Student: The target is a DUF4269 domain-containing protein from Bacteroidota: MYFFDSIDYLQHGTPRQKHTFRTLSEIGIIEKLAGYSPTLAGTIPINIDIDKSDLDILCHYTNADVFYKKVFDAFSHFQDFKIVKTTVNGTETVLANFYCNDFEIEIFGQPIPVHQQNGYLHMIAEYQILVKYGEPFRKQVIALKEAGYKTEPAFAKLLGLEGDPYEALLNYRLL

The starting design is a minibinder: MLMTIKEFTEKASKMTPEEREKFIKELVKELEEMFDNGEITPEEFLVNLYFILHGYMPELYEEYLKKYRERQ

Co-folded model of the target and the binder:
């Protein structure tokens, strides 16, 4: 079982996970964002990705302007680079996007530890559910995503959860 | 684990380091009991152990990983 505190596990995974490892290593993104707790989240780490799946890099910063400049200086030469300061669910957020190889890469920074960020918590909740219900459930998730569902709505539908899927998953009682 | 991800995260983030260590160790003990009783699989045990330990107590997480790898 591989865990999300490094990207080294990707080297031994699916072809897409290996391609992810090569891409992130070429960019040097973990090294360039050292000090900001860079963490790959989303669907590729937990093997529910589809062909269009992005790479989400979660970060923890203390000063938005310093982080913004660090990200701009390190990545602004990549294809279609964009960066903004914004607010997500009431939290200050620095969001950058660019392309490398066949991936859209998103850097998502907030002034809170990564293990407290919703993107991390959703990935953990989803992974716990996949571990509990196994391969038949994974196949159902992928089928809904291929039919156009986003990840959290797909989980909520299969589990019969009501309300906002993004909130409902964090309140799902597994054990 | 008796609580949801949201409940754990909100509670742990508001504790002092000493309170949090005690709280997390009690949760690990409960998780170990569930594993020992056959209520959860090894994979379920490990993913929940990672969640409750790694963010706050990474050294203790590594100790538990070593312990359980040696017994498998």
């Amino acid at each position: 079982m591989y865990f999300f505190d490094s990207i080294d596990y990707l080297q031994h995974g699916t072809p897409r996970q290996k391609h992810t490892f090569r891409t992130l290593s070429e960019i040097g993104i973990i090294e360039k964002l050292a000090g900001y707790s860079p963490t790959l989240a989303g669907t590729i780490p937990i093997n529910i990705d589809i062909d269009k799946s992005d790479l989400d890099i979660l970060c923890h910063y203390t000063n938005a302007d310093v982080f913004y400049k660090k990200v701009f200086d390190a990545f602004s030469h990549f294809q279609d680079f964009k960066i903004v300061k914004t607010t997500v669910n009431g939290t200050e957020t620095v969001l950058a996007n660019f392309y490398c190889n066949d991936f859209e890469i998103e850097i998502f920074g907030q002034p809170i530890p990564v293990h407290q960020q919703n993107g991390y918590l959703h990935m953990i909740a989803e992974y716990q559910i996949l571990v509990k219900y196994g391969e038949p459930f994974r196949k159902q998730v992928i089928a809904l995503k291929e039919a156009g569902y986003k990840t959290e709505p797909a989980f909520a539908k299969l589990l019969g959860l009501e309300g906002d899927p993004y909130e409902a998953l964090l309140n799902y009682r597994l054990l | 684990m008796l609580m949801t991800i949201k409940e754990f995260t909100e509670k742990a983030s508001k504790m002092t380091p000493e309170e949090r260590e005690k709280f997390i160790k009690e949760l690990v003990k409960e998780l170990e009991e569930m594993f020992d009783n056959g209520e959860i699989t090894p994979e379920e045990f490990l993913v929940n152990l990672y969640f409750i330990l790694h963010g706050y107590m990474p050294e203790l997480y590594e100790e538990y990983l070593k312990k359980y790898r040696e017994r498998q």

Where do they meet?

Tutor: On target helices bearing His115 to Lys132 and Glu167 to Asn171, plus loops at both ends of that chain. The binder mainly uses its first and third helices. All structures here are predicted, and each outcome reflects a model's scoring of the interface, with nothing measured. Mutations are always in the binder, and residues numbered above 72 are always the target's.

Student: What does Thr4Ser/Ser13Lys do? Thr4, in the opening loop, touches Asn171 and Arg173, while Ser13 grazes Gln116.

Tutor: The modelled interface is essentially unchanged, so the starting design stays. Ser4 hydrogen-bonds to the Leu170 backbone and Lys13 rests against Gln116, without net benefit.

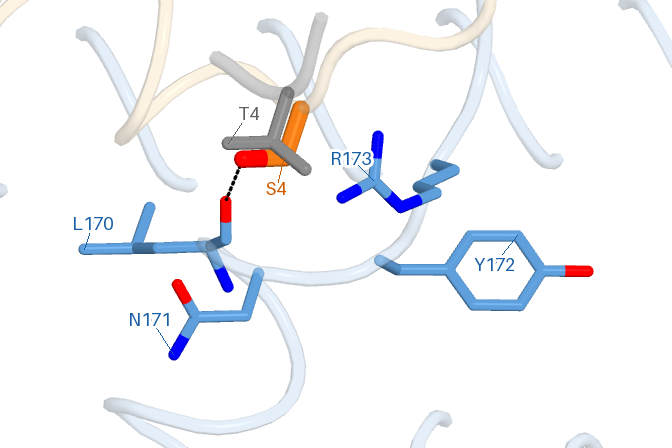
Thr4Ser near Leu170 and Asn171, with the old side chain gray, the new one orange and target residues blue. In every panel, a dashed line is a polar contact in that particular model; the discussion ignores those that don't recur across predictions.

Student: And Ile5Leu/Lys6Tyr, in helix 1? Ile5 sits against Leu121, Ile124 and Ala125. Lys6 forms a salt bridge with Glu167 and a backbone hydrogen bond with Leu170.

Tutor: The modelled interface deteriorates sharply. Leu5 loses Leu121, and Tyr6 keeps the backbone bond but has no charge for Glu167. Either loss could matter.

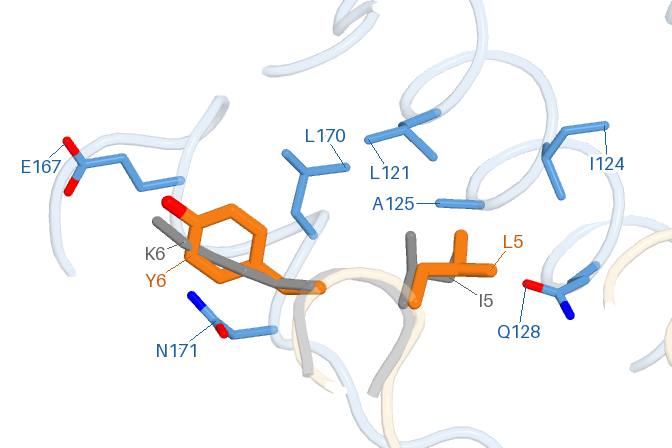
Ile5Leu/Lys6Tyr beside Leu121, Ile124, Glu167 and Leu170.

Student: What about Glu7Arg/Tyr56Ser? Glu7 pairs with Arg173, and Tyr56, in helix 3, touches His115 and hydrogen-bonds to Gln116.

Tutor: It is far inferior by the score, and the model cannot place the binder reliably. Arg7 might repel Arg173, and serine is probably too small to replace the ring.

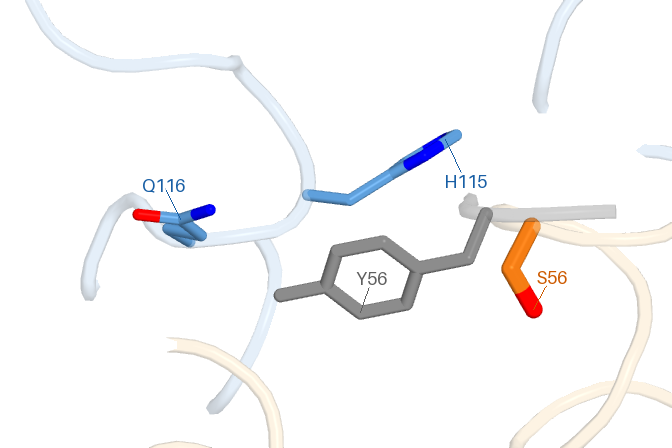
Tyr56Ser with His115 and Gln116.

Student: Next is Ile5Met/Phe51Tyr. Both original residues touch Ile124, Phe51 from helix 3.

Tutor: The pair is computed to be unfavorable. Met5 adds Leu170 and Tyr51 keeps Ile124, while binder Thr9 loses Gln116. These contacts offer no clear explanation.

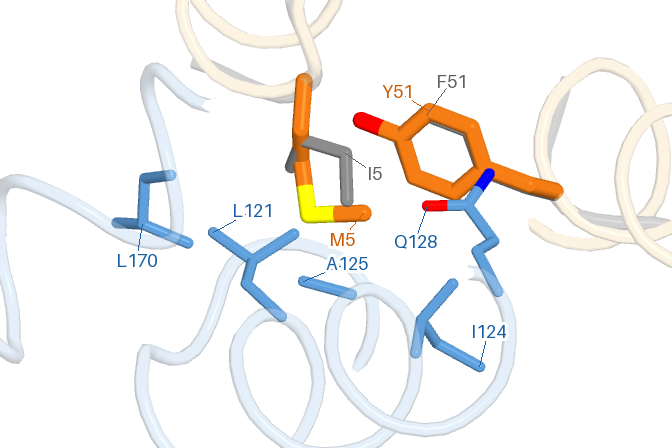
Ile5Met/Phe51Tyr around Leu121, Ile124 and Leu170.

Student: And Ile5Glu/Phe51Arg, at that same hydrophobic patch?

Tutor: By the model, this design is much less likely to bind, and no dependable pose emerges. Burying charges against Leu121 and Ile124 would plausibly be costly.

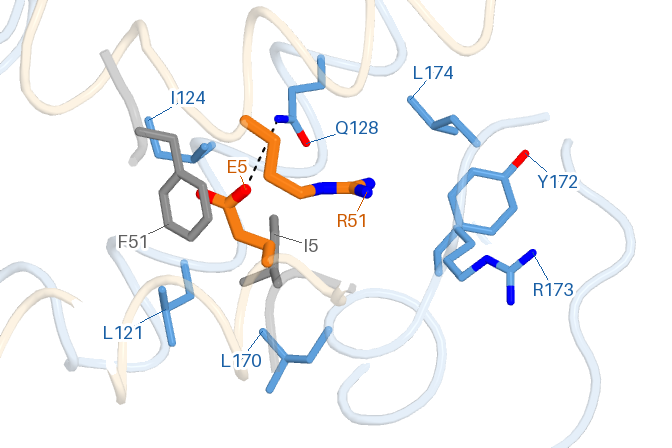
Ile5Glu/Phe51Arg near Leu121 and Ile124.

Student: How about Glu44Asn/Val47Ile, in helix 3? Both original residues touch Val131, and Val47 also meets Tyr127 and Gln128.

Tutor: The modelled interface deteriorates. Asn44 only brushes Val131, and Ile47 trades it for the target's Phe3. Weaker packing around Val131 may be responsible.

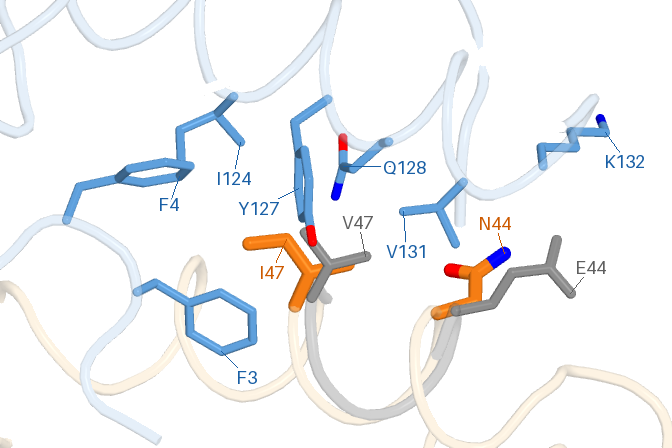
Glu44Asn/Val47Ile with the target's Phe3, Tyr127, Gln128 and Val131.

Student: Then Ile5Val/Pro42Tyr? Ile5 lies on the Leu121 patch, and Pro42, in helix 3, has no consistent target contact.

Tutor: The modelled interface improves, making this the best design so far. Val5 keeps Leu121 and Ala125 but releases Ile124, and binder Thr4 gains Tyr172. Tyr42 makes no lasting contact. The smaller valine may let helix 1 settle differently, but neither mutation can be credited alone.

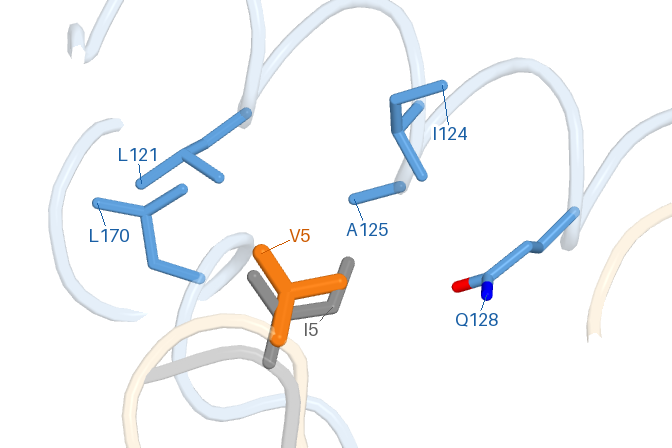
Ile5Val facing Leu121, Ile124 and Ala125.

Student: From there, what does Lys6Arg/Glu44Asp do? Lys6 pairs with Glu167 and touches Leu170 and Asn171. Glu44 now meets Val131 and forms a salt bridge with Lys132.

Tutor: It is computed to be strongly unfavorable, although both charges are conserved. Arg6 keeps Glu167 but loses Asn171, and the shorter Asp44 loses Lys132. Binder Tyr50 also loses its hydrogen bond to the target's Phe4 backbone. Side-chain shape may matter as well as charge.

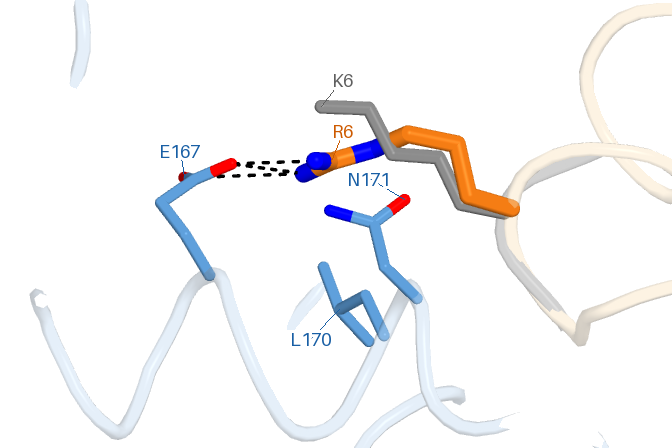
Lys6Arg alongside Glu167, Leu170 and Asn171.

Student: And Glu44Ala/Tyr56Trp? Glu44 has that Lys132 bridge, and Tyr56 its contacts with His115 and Gln116.

Tutor: The score hardly moves, so neither is kept. Ala44 gives up the bridge, while Trp56 lies against both target residues without the hydrogen bond. Both interactions appear dispensable, unless the larger ring compensates.

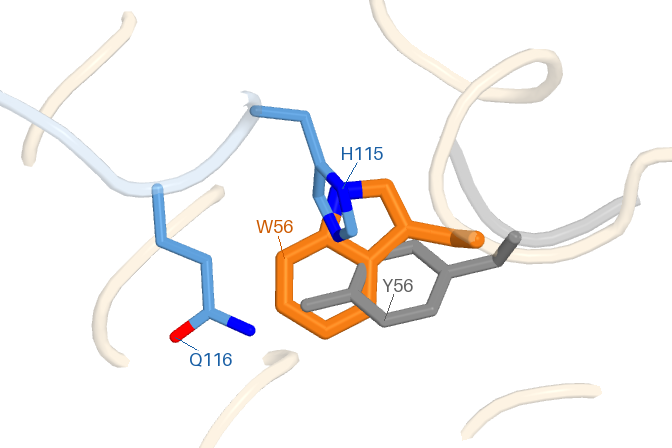
Tyr56Trp next to His115 and Gln116.

Student: What of Glu43Trp/Tyr61Leu? Glu43, in helix 3, touches the target's Met1 and Val131, and Tyr61, in helix 4, its Phe3.

Tutor: The modelled interface deteriorates greatly. Trp43 only skims Val131, Leu61 has no stable contact, and binder His54 loses a hydrogen bond to the target's Asp5. The hold on the target's N-terminal loop probably loosens.

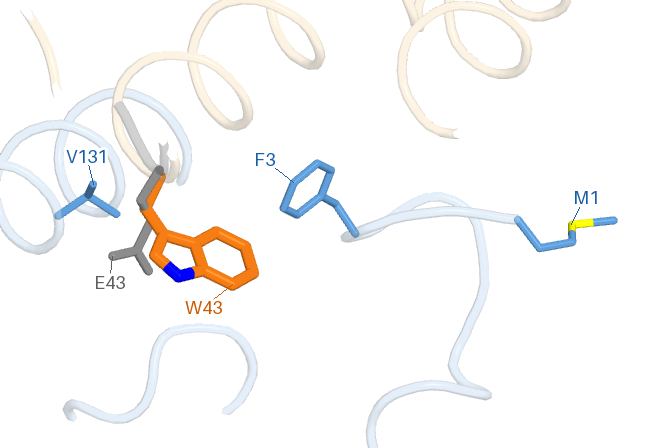
Glu43Trp near the target's Met1, Phe3 and Val131.

Student: Next, Glu7Trp/Asn48Trp. Glu7 pairs with Arg173, and Asn48, in helix 3, hydrogen-bonds to Gln128.

Tutor: The two designs are about level by the score, and the best design so far stands. Trp7 makes no regular contact, while Trp48 spreads over Gln128, Leu174 and Leu175. New packing may offset the lost polar bonds.

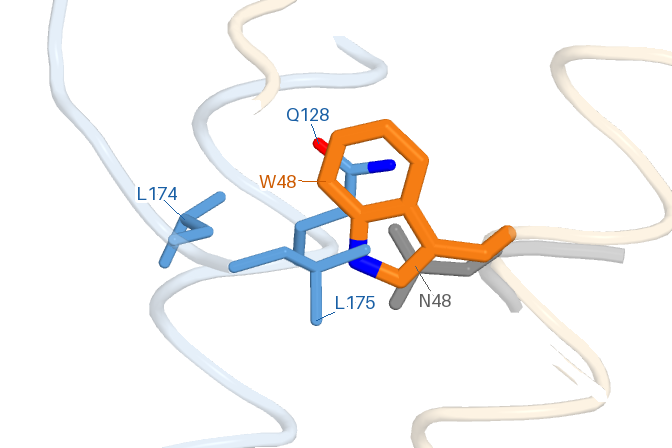
Asn48Trp with Gln128, Leu174 and Leu175.

Student: And Met1Leu/Tyr56His? The binder's Met1 rests on Arg173 and Leu175, and Tyr56 on His115, with its bond to Gln116.

Tutor: That is inferior by the score. Leu1 scarcely reaches Leu175, and His56 scarcely reaches His115. Both replacements may be too short to maintain the packing.

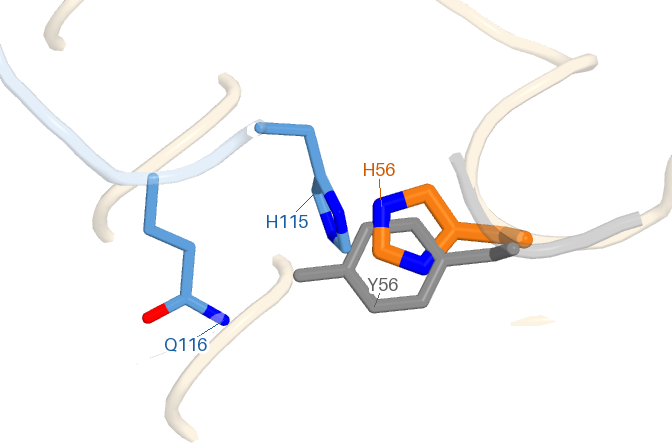
Tyr56His beside His115 and Gln116.

Student: What happens with Val5Ile/Met57Phe? Val5 touches Leu121 and Ala125, while Met57, in a loop, has no persistent contact.

Tutor: The computed effect is neutral, so Val5 and Met57 stay. Ile5 regains Ile124, and Phe57 finds no steady partner. This cautions against attributing the earlier gain to valine alone.

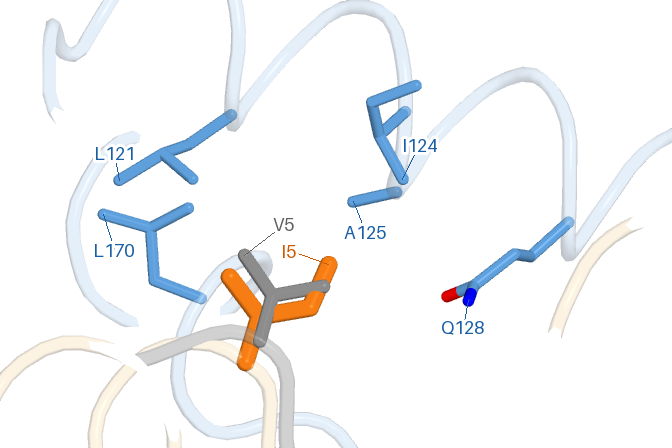
Val5Ile against Leu121, Ile124 and Ala125.

Student: How does Thr4Ser/Tyr56Phe fare? Thr4 touches Asn171, Tyr172 and Arg173, and Tyr56 meets His115 and bonds to Gln116.

Tutor: It is superior by the score and becomes the best design so far. Ser4 again hydrogen-bonds to the Leu170 backbone, and Phe56 contacts both His115 and Gln116 without a hydroxyl. Ring packing seems sufficient there. Ser4 previously came in a neutral pair, so the source of the gain is uncertain.

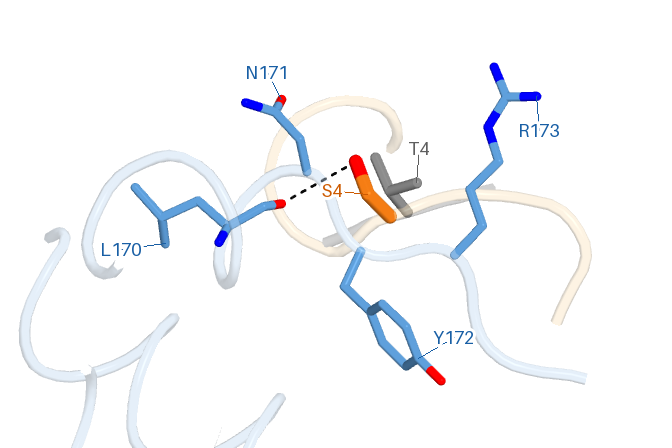
Thr4Ser with Leu170, Asn171, Tyr172 and Arg173.

Student: Then His54Tyr/Phe56Tyr? His54, in helix 3, lies against the target's Asp5, and Phe56 against His115 and Gln116.

Tutor: The modelled interface holds steady, and neither mutation is carried forward. Tyr54 hydrogen-bonds to the target's Asp5, and Tyr56 recovers the Gln116 bond. Exposed hydrogen bonds may add little because they replace bonds to water.

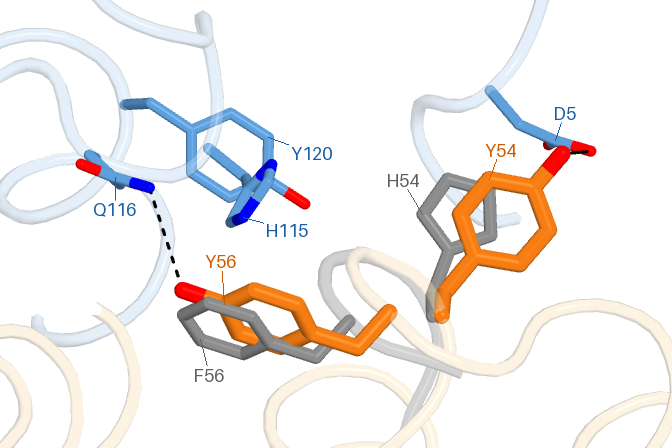
His54Tyr/Phe56Tyr near the target's Asp5, His115 and Gln116.

Student: And Met3Pro/Phe51His? Met3, in the opening loop, grazes Arg173 and Leu174, while Phe51 touches Leu121 and Ile124.

Tutor: By the model, this design is more likely to bind, so it is now the best design so far. Pro3 just brushes Arg173, and His51 keeps only Ile124. Elsewhere, binder Ile40 gains Leu175, Glu43 swaps the target's Met1 for Val131, and Tyr61 bonds to that methionine's backbone. Proline may stiffen the loop, or the smaller ring may let the binder reseat.

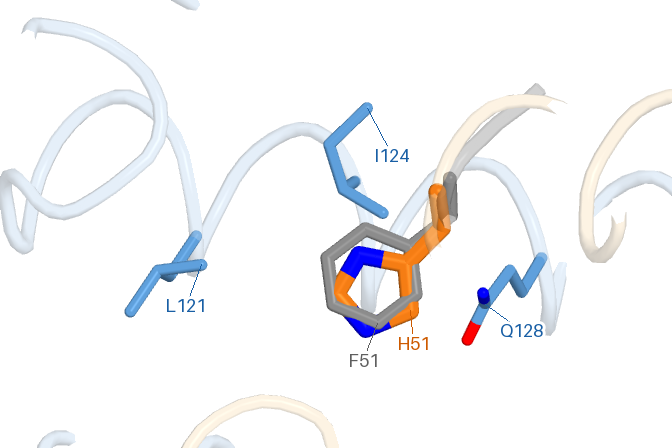
Phe51His among Leu121, Ile124 and Gln128.

Student: What about Lys6Leu/Glu44Asp? The original residues form salt bridges with Glu167 and Lys132, respectively.

Tutor: The change is computed to be unfavorable. Leu6 retains Leu170 but loses Glu167, and Asp44 touches Lys132 and bonds to its backbone, without the bridge. Since Ala44 was tolerated alongside Trp56, losing Lys6 is a reasonable suspect, though Asp44 appears only in inferior designs too.

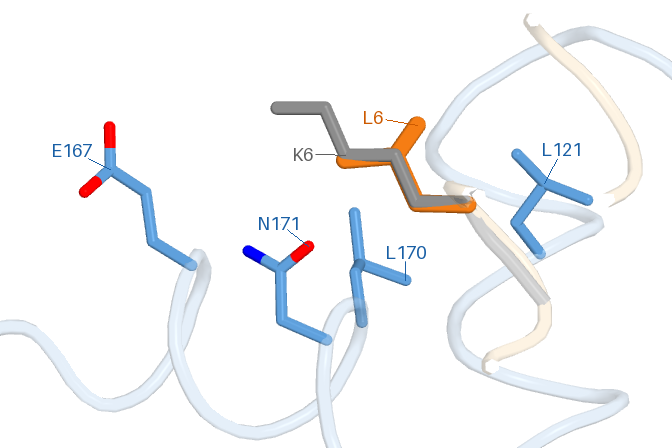
Lys6Leu by Glu167, Leu170 and Asn171.

Student: Which design comes out best overall?

Tutor: The one carrying Met3Pro/Thr4Ser/Ile5Val/Pro42Tyr/Phe51His/Tyr56Phe. It is far superior to the start by the score, with a confidently predicted interface.

Its sequence is: MLPSVKEFTEKASKMTPEEREKFIKELVKELEEMFDNGEITYEEFLVNLYHILHGFMPELYEEYLKKYRERQ

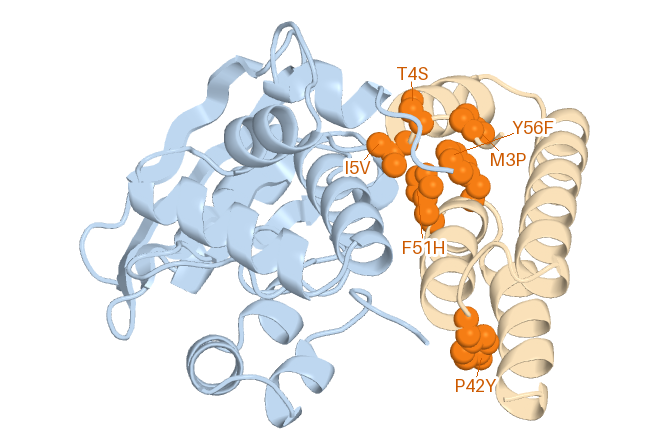
The final complex, with the target pale blue, the binder pale orange and side chains differing from the start as orange spheres.

Student: So what does this target want from a binder?

Tutor: With the caveat that every mutation comes paired, the predictions favor valine or isoleucine at binder position 5 against Leu121 and Ala125, and lysine at 6 for Glu167 and Leu170. Serine at 4 adds a bond to the Leu170 backbone. Along helix 3, they favor Val47 against Tyr127 and Val131, histidine or phenylalanine at 51 over Ile124, and a large aromatic ring at 56 against His115 and Gln116. Glu43 and Tyr61 are worth keeping, and Tyr50, never mutated, links Ile124 to the target's N-terminal loop. The salt bridges from Glu7 and Glu44 look replaceable when packing is added elsewhere.

The predictions argue against charges at 5 and 51, small side chains at 56, aspartate or asparagine at 44, arginine facing Arg173, and replacing Lys6, even with arginine.